# Mutating an antibody Fv against a bacterial J domain

The target was the J domain of curved DNA-binding protein from *Escherichia coli*.

Target sequence: DYYAIMGVKPTDDLKTIKTAYRRLARKYHPDVSKEPDAEARFKEVAEAWEVLSDEQRRAEYDQMW

Starting Fv, numbered sequentially along each chain: VH: QVQLVQSGAEVKKPGSSVKVSCKASGGSLFMYAIHWVRQAPGQGLEWMGGILSLLDADDYNQRFKGRVTITADESTSTAYMELSSLRSEDTAVYYCARVLSPLSSSVGLAYWGQGTLVTVSS VL: DIVMTQTPLSLSVTPGQPASISCRSSQSLLDSSGKSILHWYLQKPGQSPQLLIYFASNRASGVPDRFSGSGSGTDFTLKISRVEAEDVGVYYCMQLYKYSSTFGQGTKLEIK

All structures and effects on binding were computed, and none was tested experimentally.

## The heavy-chain loops facing target Tyr21 and Arg22

The first step, heavy serine 53 to lysine, left predicted binding about level with the starting design, which remained the reference, or best design so far. Both residues hydrogen-bonded to target Arg22 through the backbone, which may explain why the side chain mattered little.

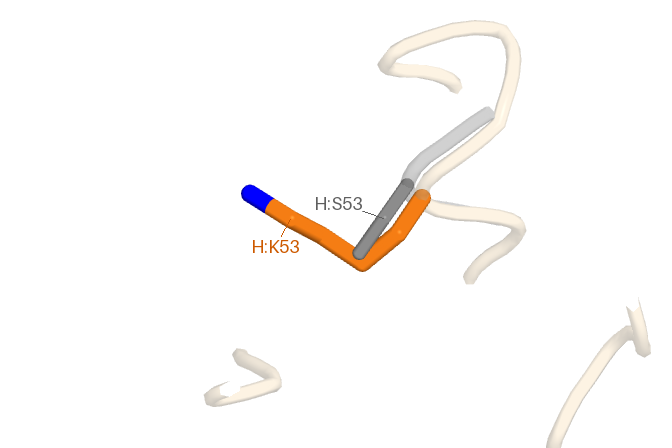
Heavy serine 53 to lysine, with the old side chain gray and the new orange; target residues, blue in other close-ups, were too distant to draw. Here and below, any dashes link polar atoms that lie close in one sampled model; a bond that most other predictions lack is treated as absent in the text.

The predicted outcome for heavy phenylalanine 30 to tyrosine, heavy aspartate 56 to glutamate and light lysine 98 to arginine was a loss. Light Arg98 preserved the contacts with target Asp31. Heavy Tyr30 added a hydrogen bond to target Arg22, but that arginine lost its salt bridge to heavy position 56 and its bonds to the neighboring backbone, a plausible cost.

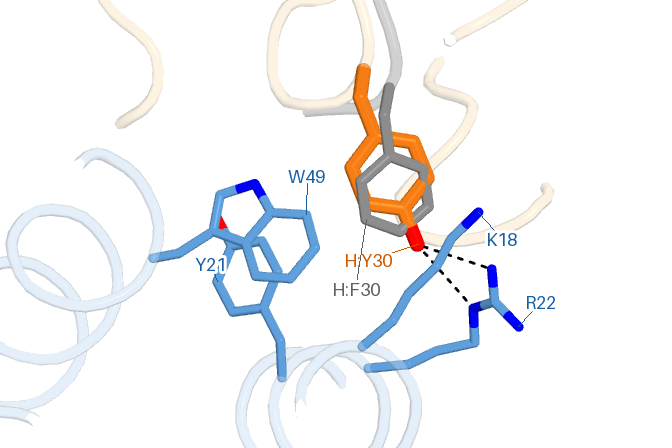
Heavy phenylalanine 30 to tyrosine, with target Lys18, Tyr21, Arg22 and Trp49.

When heavy methionine 31 to glutamate was introduced, predicted binding improved, and this design became the reference. Methionine had rested against target Trp49, whereas glutamate lay against target Tyr21. A polar residue may have suited this spot better, although the exchange of contacts did not clearly explain the gain.

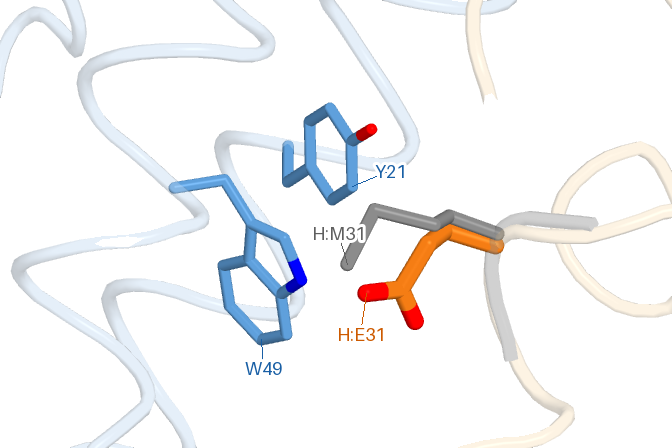
Heavy methionine 31 to glutamate, with target Tyr21 and Trp49.

Alone, heavy aspartate 56 to glutamate made the modeled binder no more or less sticky and was not kept. The longer acid retained the salt bridges to target Arg22 and Arg26, suggesting that charge mattered more than reach.

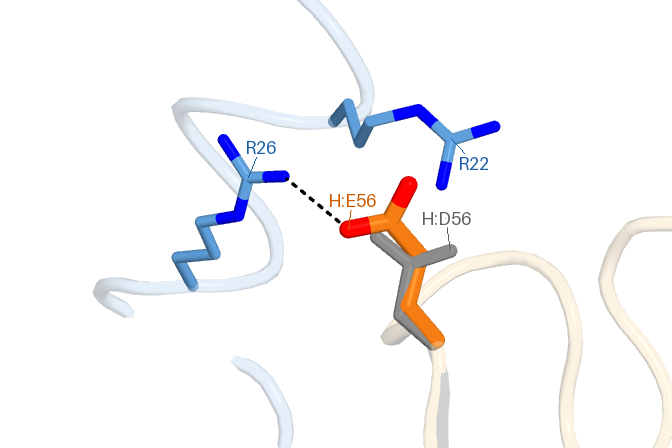
Heavy aspartate 56 to glutamate, with target Arg22 and Arg26.

## The surface around target His29 and Phe42

For heavy leucine 103 to isoleucine, the computed result was a wash, and leucine stayed. Both isomers lay against target Phe42 and Lys43, so this nonpolar contact apparently tolerated a shift in branching.

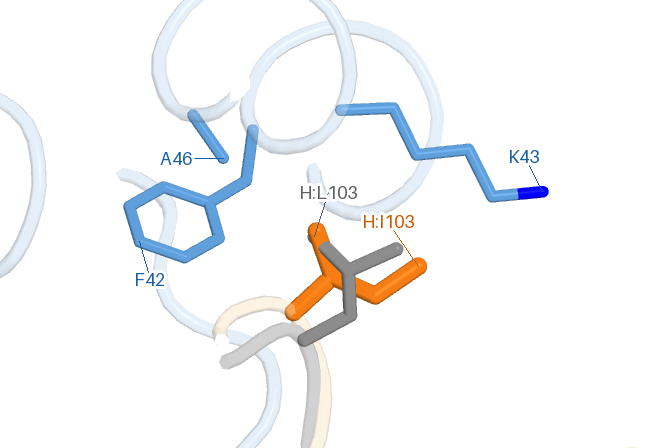
Heavy leucine 103 to isoleucine, with target Phe42, Lys43 and Ala46.

With heavy phenylalanine 30 to tryptophan, leucine 52 to asparagine and leucine 54 to methionine, predicted binding declined. Tryptophan kept the old ring's partners, but polar heavy Asn52 let go of target His29, and heavy Met54 retained only a backbone bond to target Arg22. Looser packing was a possible cause, though no mutation was isolated.

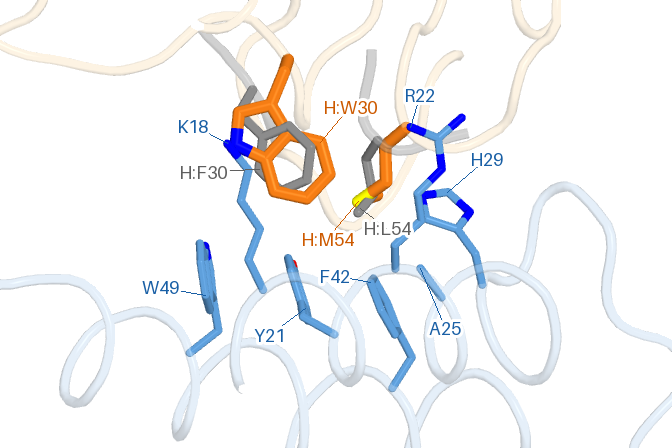
Heavy leucine 54 to methionine and phenylalanine 30 to tryptophan, with target Tyr21, Arg22, Ala25 and Trp49.

Heavy leucine 52 to phenylalanine, heavy leucine 103 to isoleucine and light tyrosine 97 to histidine rendered the modeled binder less sticky. Heavy Phe52 still met target His29, heavy Ile103 traded target Phe42 for Glu39, and light position 97 remained without a stable contact. Since isoleucine alone had been neutral, the other mutations or the combination probably caused the loss.

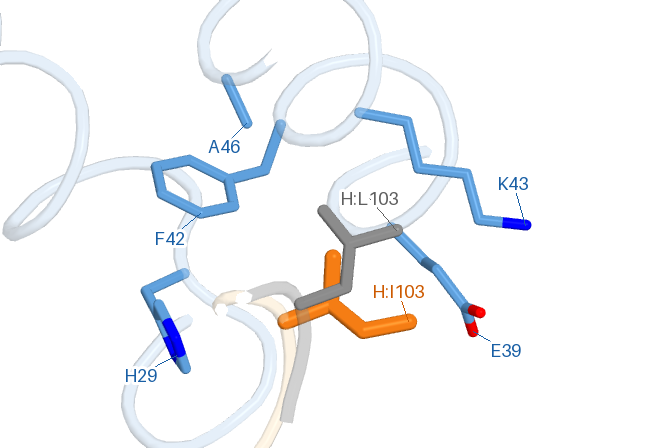
Heavy leucine 103 to isoleucine, with target Glu39, Phe42 and Lys43.

The step combining heavy serine 53 to glutamate, aspartate 56 to glutamate and leucine 103 to phenylalanine gave a predicted loss. The backbone bond and salt bridges survived, and the new ring also reached target Ala46. Elsewhere, heavy Glu31 left target Tyr21 and heavy Leu55 left target Val32, but both had done so harmlessly with heavy Glu56 alone. The contacts left this result unexplained.

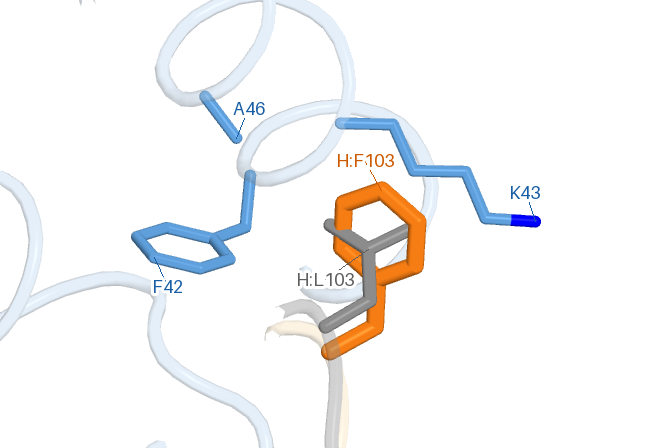
Heavy leucine 103 to phenylalanine, with target Phe42, Lys43 and Ala46.

When heavy glutamate 31 to serine, aspartate 56 to glutamate and proline 102 to valine were introduced, predicted binding improved, and all three entered the reference. Heavy Ser31 replaced a packing contact with a hydrogen bond to target Tyr21, while heavy Glu56 kept its salt bridges and settled against target Arg22.

Proline had only grazed target His29 and Phe42, whereas heavy Val102 made a backbone hydrogen bond to the histidine and nestled against the phenylalanine. Replacing proline frees a backbone amide and relaxes the loop's geometry, which may have helped, but the credit belonged to the set.

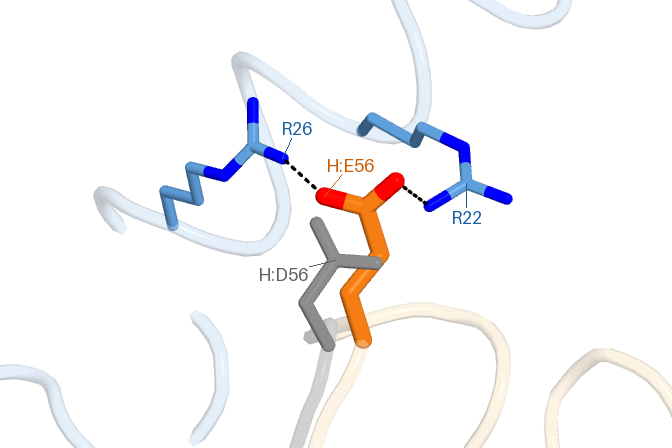
Heavy aspartate 56 to glutamate, with target Arg22 and Arg26.

## The target loop from His29 to Val32

Heavy leucine 55 to arginine, leucine 103 to arginine and serine 104 to isoleucine made the binder far less sticky in the prediction. Heavy Leu55 had fitted among target Ala25, Arg26, His29 and Val32, and heavy Leu103 beside target Glu39 and Lys43. The mutant could not be placed reliably, so its contacts were unknown. Replacing nonpolar groups with positive charges near basic target residues was one plausible problem.

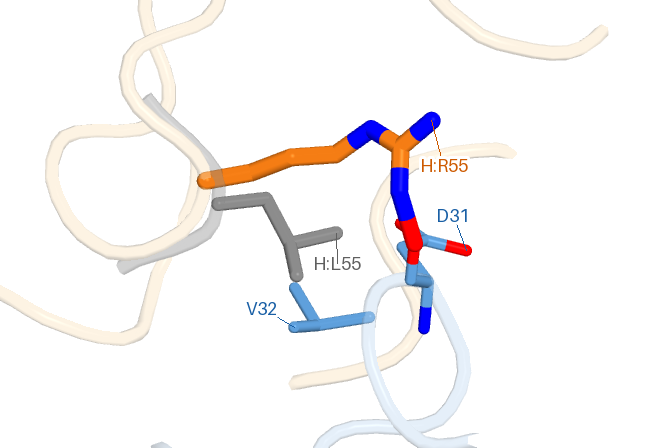
Heavy leucine 55 to arginine, with the old binder overlaid on the new pose, beside target Asp31 and Val32.

The computed outcome for heavy serine 31 to valine, heavy serine 105 to lysine and light tyrosine 99 to arginine was a large loss. Valine touched target Tyr21 and Trp49 but lacked serine's hydrogen-bonding hydroxyl. Lysine leaned on target Asp31 without the hydrogen bonds of heavy Ser105, and light Arg99 found no lasting partner. Nearby positive charge apparently could not replace well-placed hydrogen bonds.

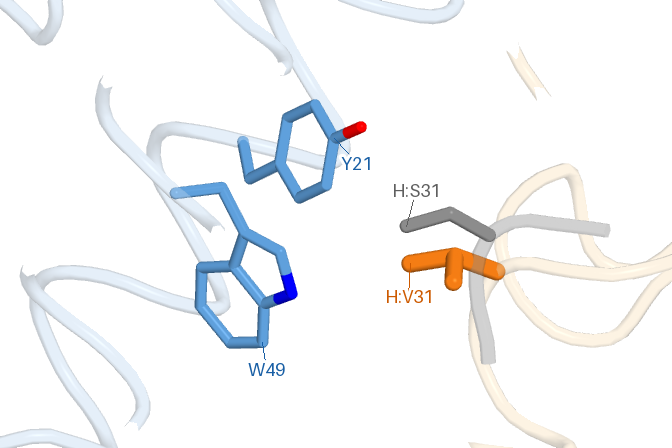
Heavy serine 31 to valine, with target Tyr21 and Trp49.

## The target helix from Glu39 to Glu50

When heavy leucine 103 to tyrosine was introduced alone, predicted binding declined. Tyrosine kept the contact with target Lys43 but lost Glu39, suggesting that a bulky, rigid ring fitted less well than an aliphatic side chain.

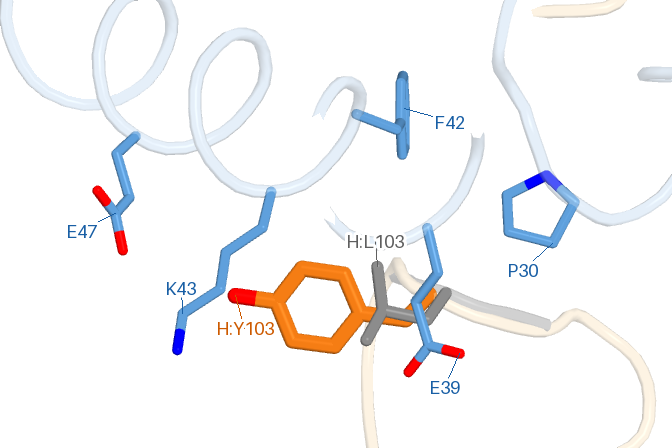
Heavy leucine 103 to tyrosine, with target Glu39, Phe42 and Lys43.

Heavy serine 31 to asparagine, glutamate 56 to aspartate and leucine 103 to tyrosine left the modeled binder less sticky. Asparagine hydrogen-bonded to target Glu50 as well as Tyr21, while aspartate kept the salt bridges but no longer lay along target Arg22. Tyrosine, now against target Phe42 and Lys43, had been unfavorable alone and could have accounted for the decline.

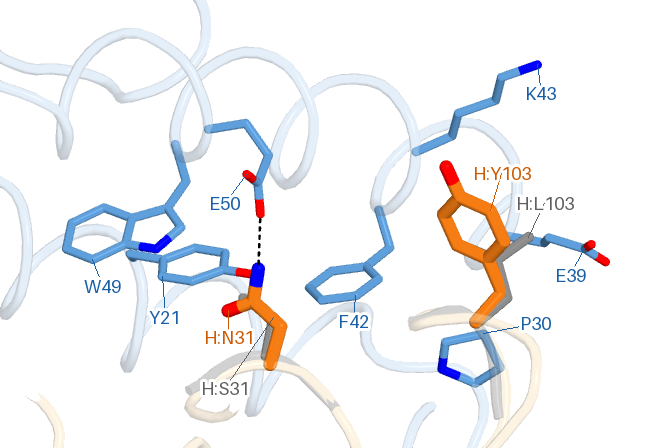
Heavy leucine 103 to tyrosine and serine 31 to asparagine, with target Tyr21, Phe42, Lys43 and Glu50.

## The target face from Ala25 to Trp49

The predicted result of heavy phenylalanine 30 to isoleucine, heavy leucine 54 to tyrosine and light tyrosine 99 to methionine was a large loss. Heavy Ile30 abandoned the ring's contacts with target Lys18, Tyr21, Arg22 and Trp49. Heavy Tyr54 lost target Ala25 and Phe42, and light Met99 made no stable contact. The binder shifted position, suggesting that the original heavy-chain pair had helped seat it.

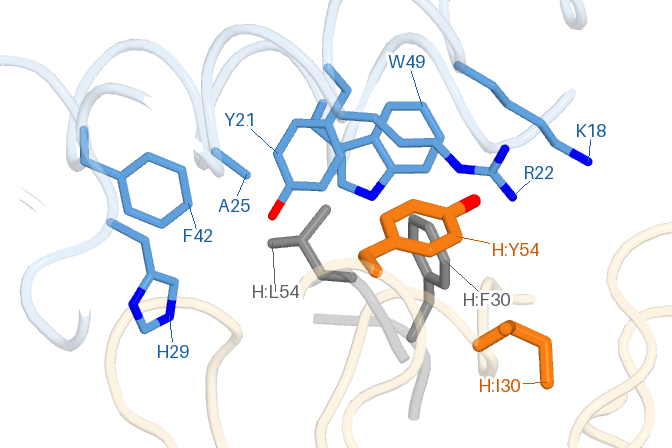
Heavy leucine 54 to tyrosine and phenylalanine 30 to isoleucine, with target Tyr21, Arg22, Phe42 and Trp49.

With heavy serine 31 to glutamate, glutamate 56 to aspartate and leucine 103 to tyrosine, predicted binding fell sharply. Aspartate and tyrosine made the same contacts as in the heavy Asn31 variant, but heavy Glu31 merely brushed target Tyr21 and Trp49. Those two designs differed only at this position, so the missing hydrogen bonding plausibly deepened the loss.

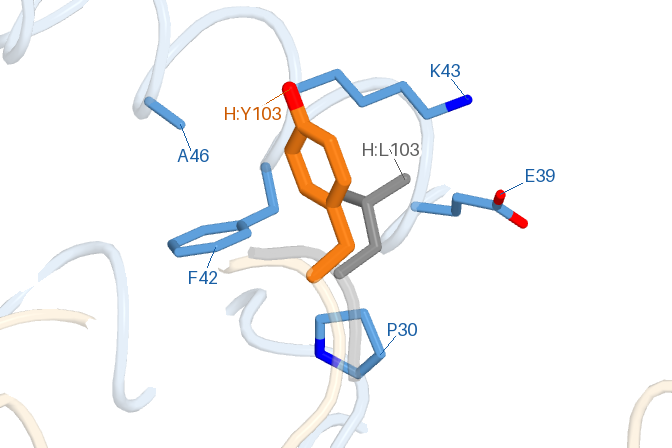
Heavy leucine 103 to tyrosine, with target Phe42, Lys43 and Ala46.

Heavy leucine 55 to phenylalanine rendered the modeled binder less sticky. The ring kept target Ala25 and His29 but lost Arg26 and Val32, and heavy Glu56 lost its salt bridge to target Arg26. The larger, flatter side chain seemed to fit poorly and disturb its neighbor.

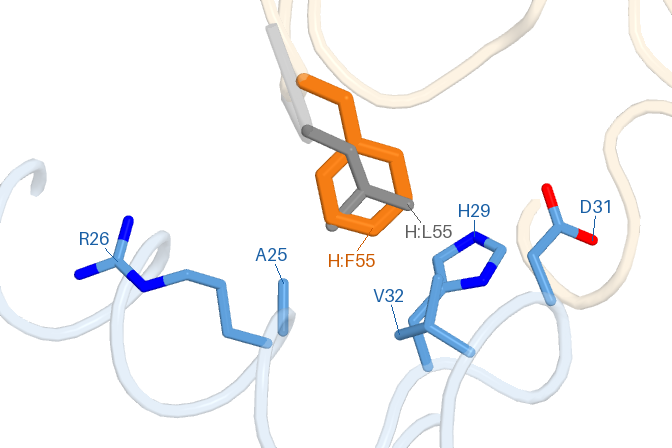
Heavy leucine 55 to phenylalanine, with target Ala25, Arg26, His29 and Val32.

For heavy serine 28 to threonine, heavy valine 107 to serine and light serine 101 to glycine, the computed outcome was a slight gain, and all three were kept. Heavy Thr28 came just within reach of target Glu50, while the other positions had no lasting target contact before or after. The contacts offered no clear explanation.

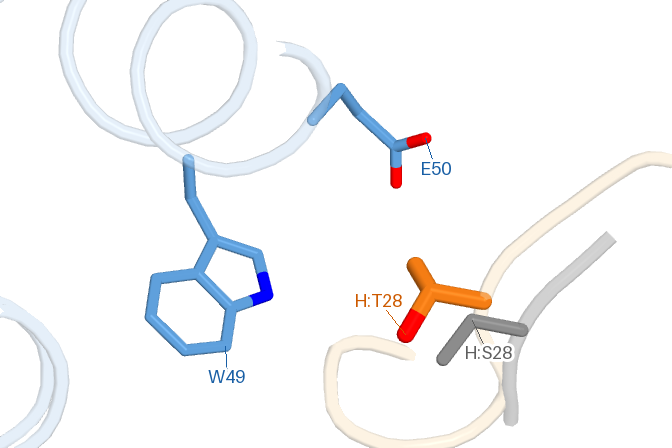
Heavy serine 28 to threonine, with target Trp49 and Glu50.

## The whole interface

That last reference was the best design overall, with a confidently modeled interface and far better predicted binding than the start. It carried heavy Thr28, Ser31, Glu56, Val102 and Ser107, plus light Gly101.

Final Fv: VH: QVQLVQSGAEVKKPGSSVKVSCKASGGTLFSYAIHWVRQAPGQGLEWMGGILSLLEADDYNQRFKGRVTITADESTSTAYMELSSLRSEDTAVYYCARVLSVLSSSSGLAYWGQGTLVTVSS VL: DIVMTQTPLSLSVTPGQPASISCRSSQSLLDSSGKSILHWYLQKPGQSPQLLIYFASNRASGVPDRFSGSGSGTDFTLKISRVEAEDVGVYYCMQLYKYSGTFGQGTKLEIK

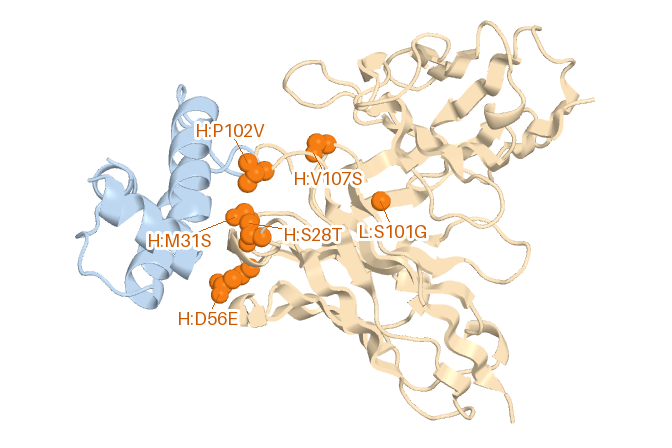
The final complex, with the target pale blue, the binder pale orange and side chains differing from the start as orange spheres.

The predictions favored a closely fitted hydrophobic center: heavy Phe30 against target Tyr21 and Trp49, heavy leucines 52, 54 and 55 across the surface from target Tyr21 to Val32, and leucine or isoleucine at heavy 103 beside target Phe42 and Lys43.

Around it, they favored an acid at heavy 56 for target Arg22 and Arg26, and small hydrogen-bonding residues at heavy 31 and 105 for target Tyr21 and Asp31, respectively. Heavy Val102 offered its backbone to target His29. Support for these last three positions came mainly from combined mutations. Light Lys98 and Tyr99 also bonded to target Asp31, and heavy Glu74 paired with target Lys18.

The predictions disfavored aromatic rings at heavy 55 and 103. They were least favorable for combinations that removed heavy Phe30 and Leu54 for isoleucine and tyrosine, gave up the serines' hydrogen bonds, or put arginines in place of interface leucines.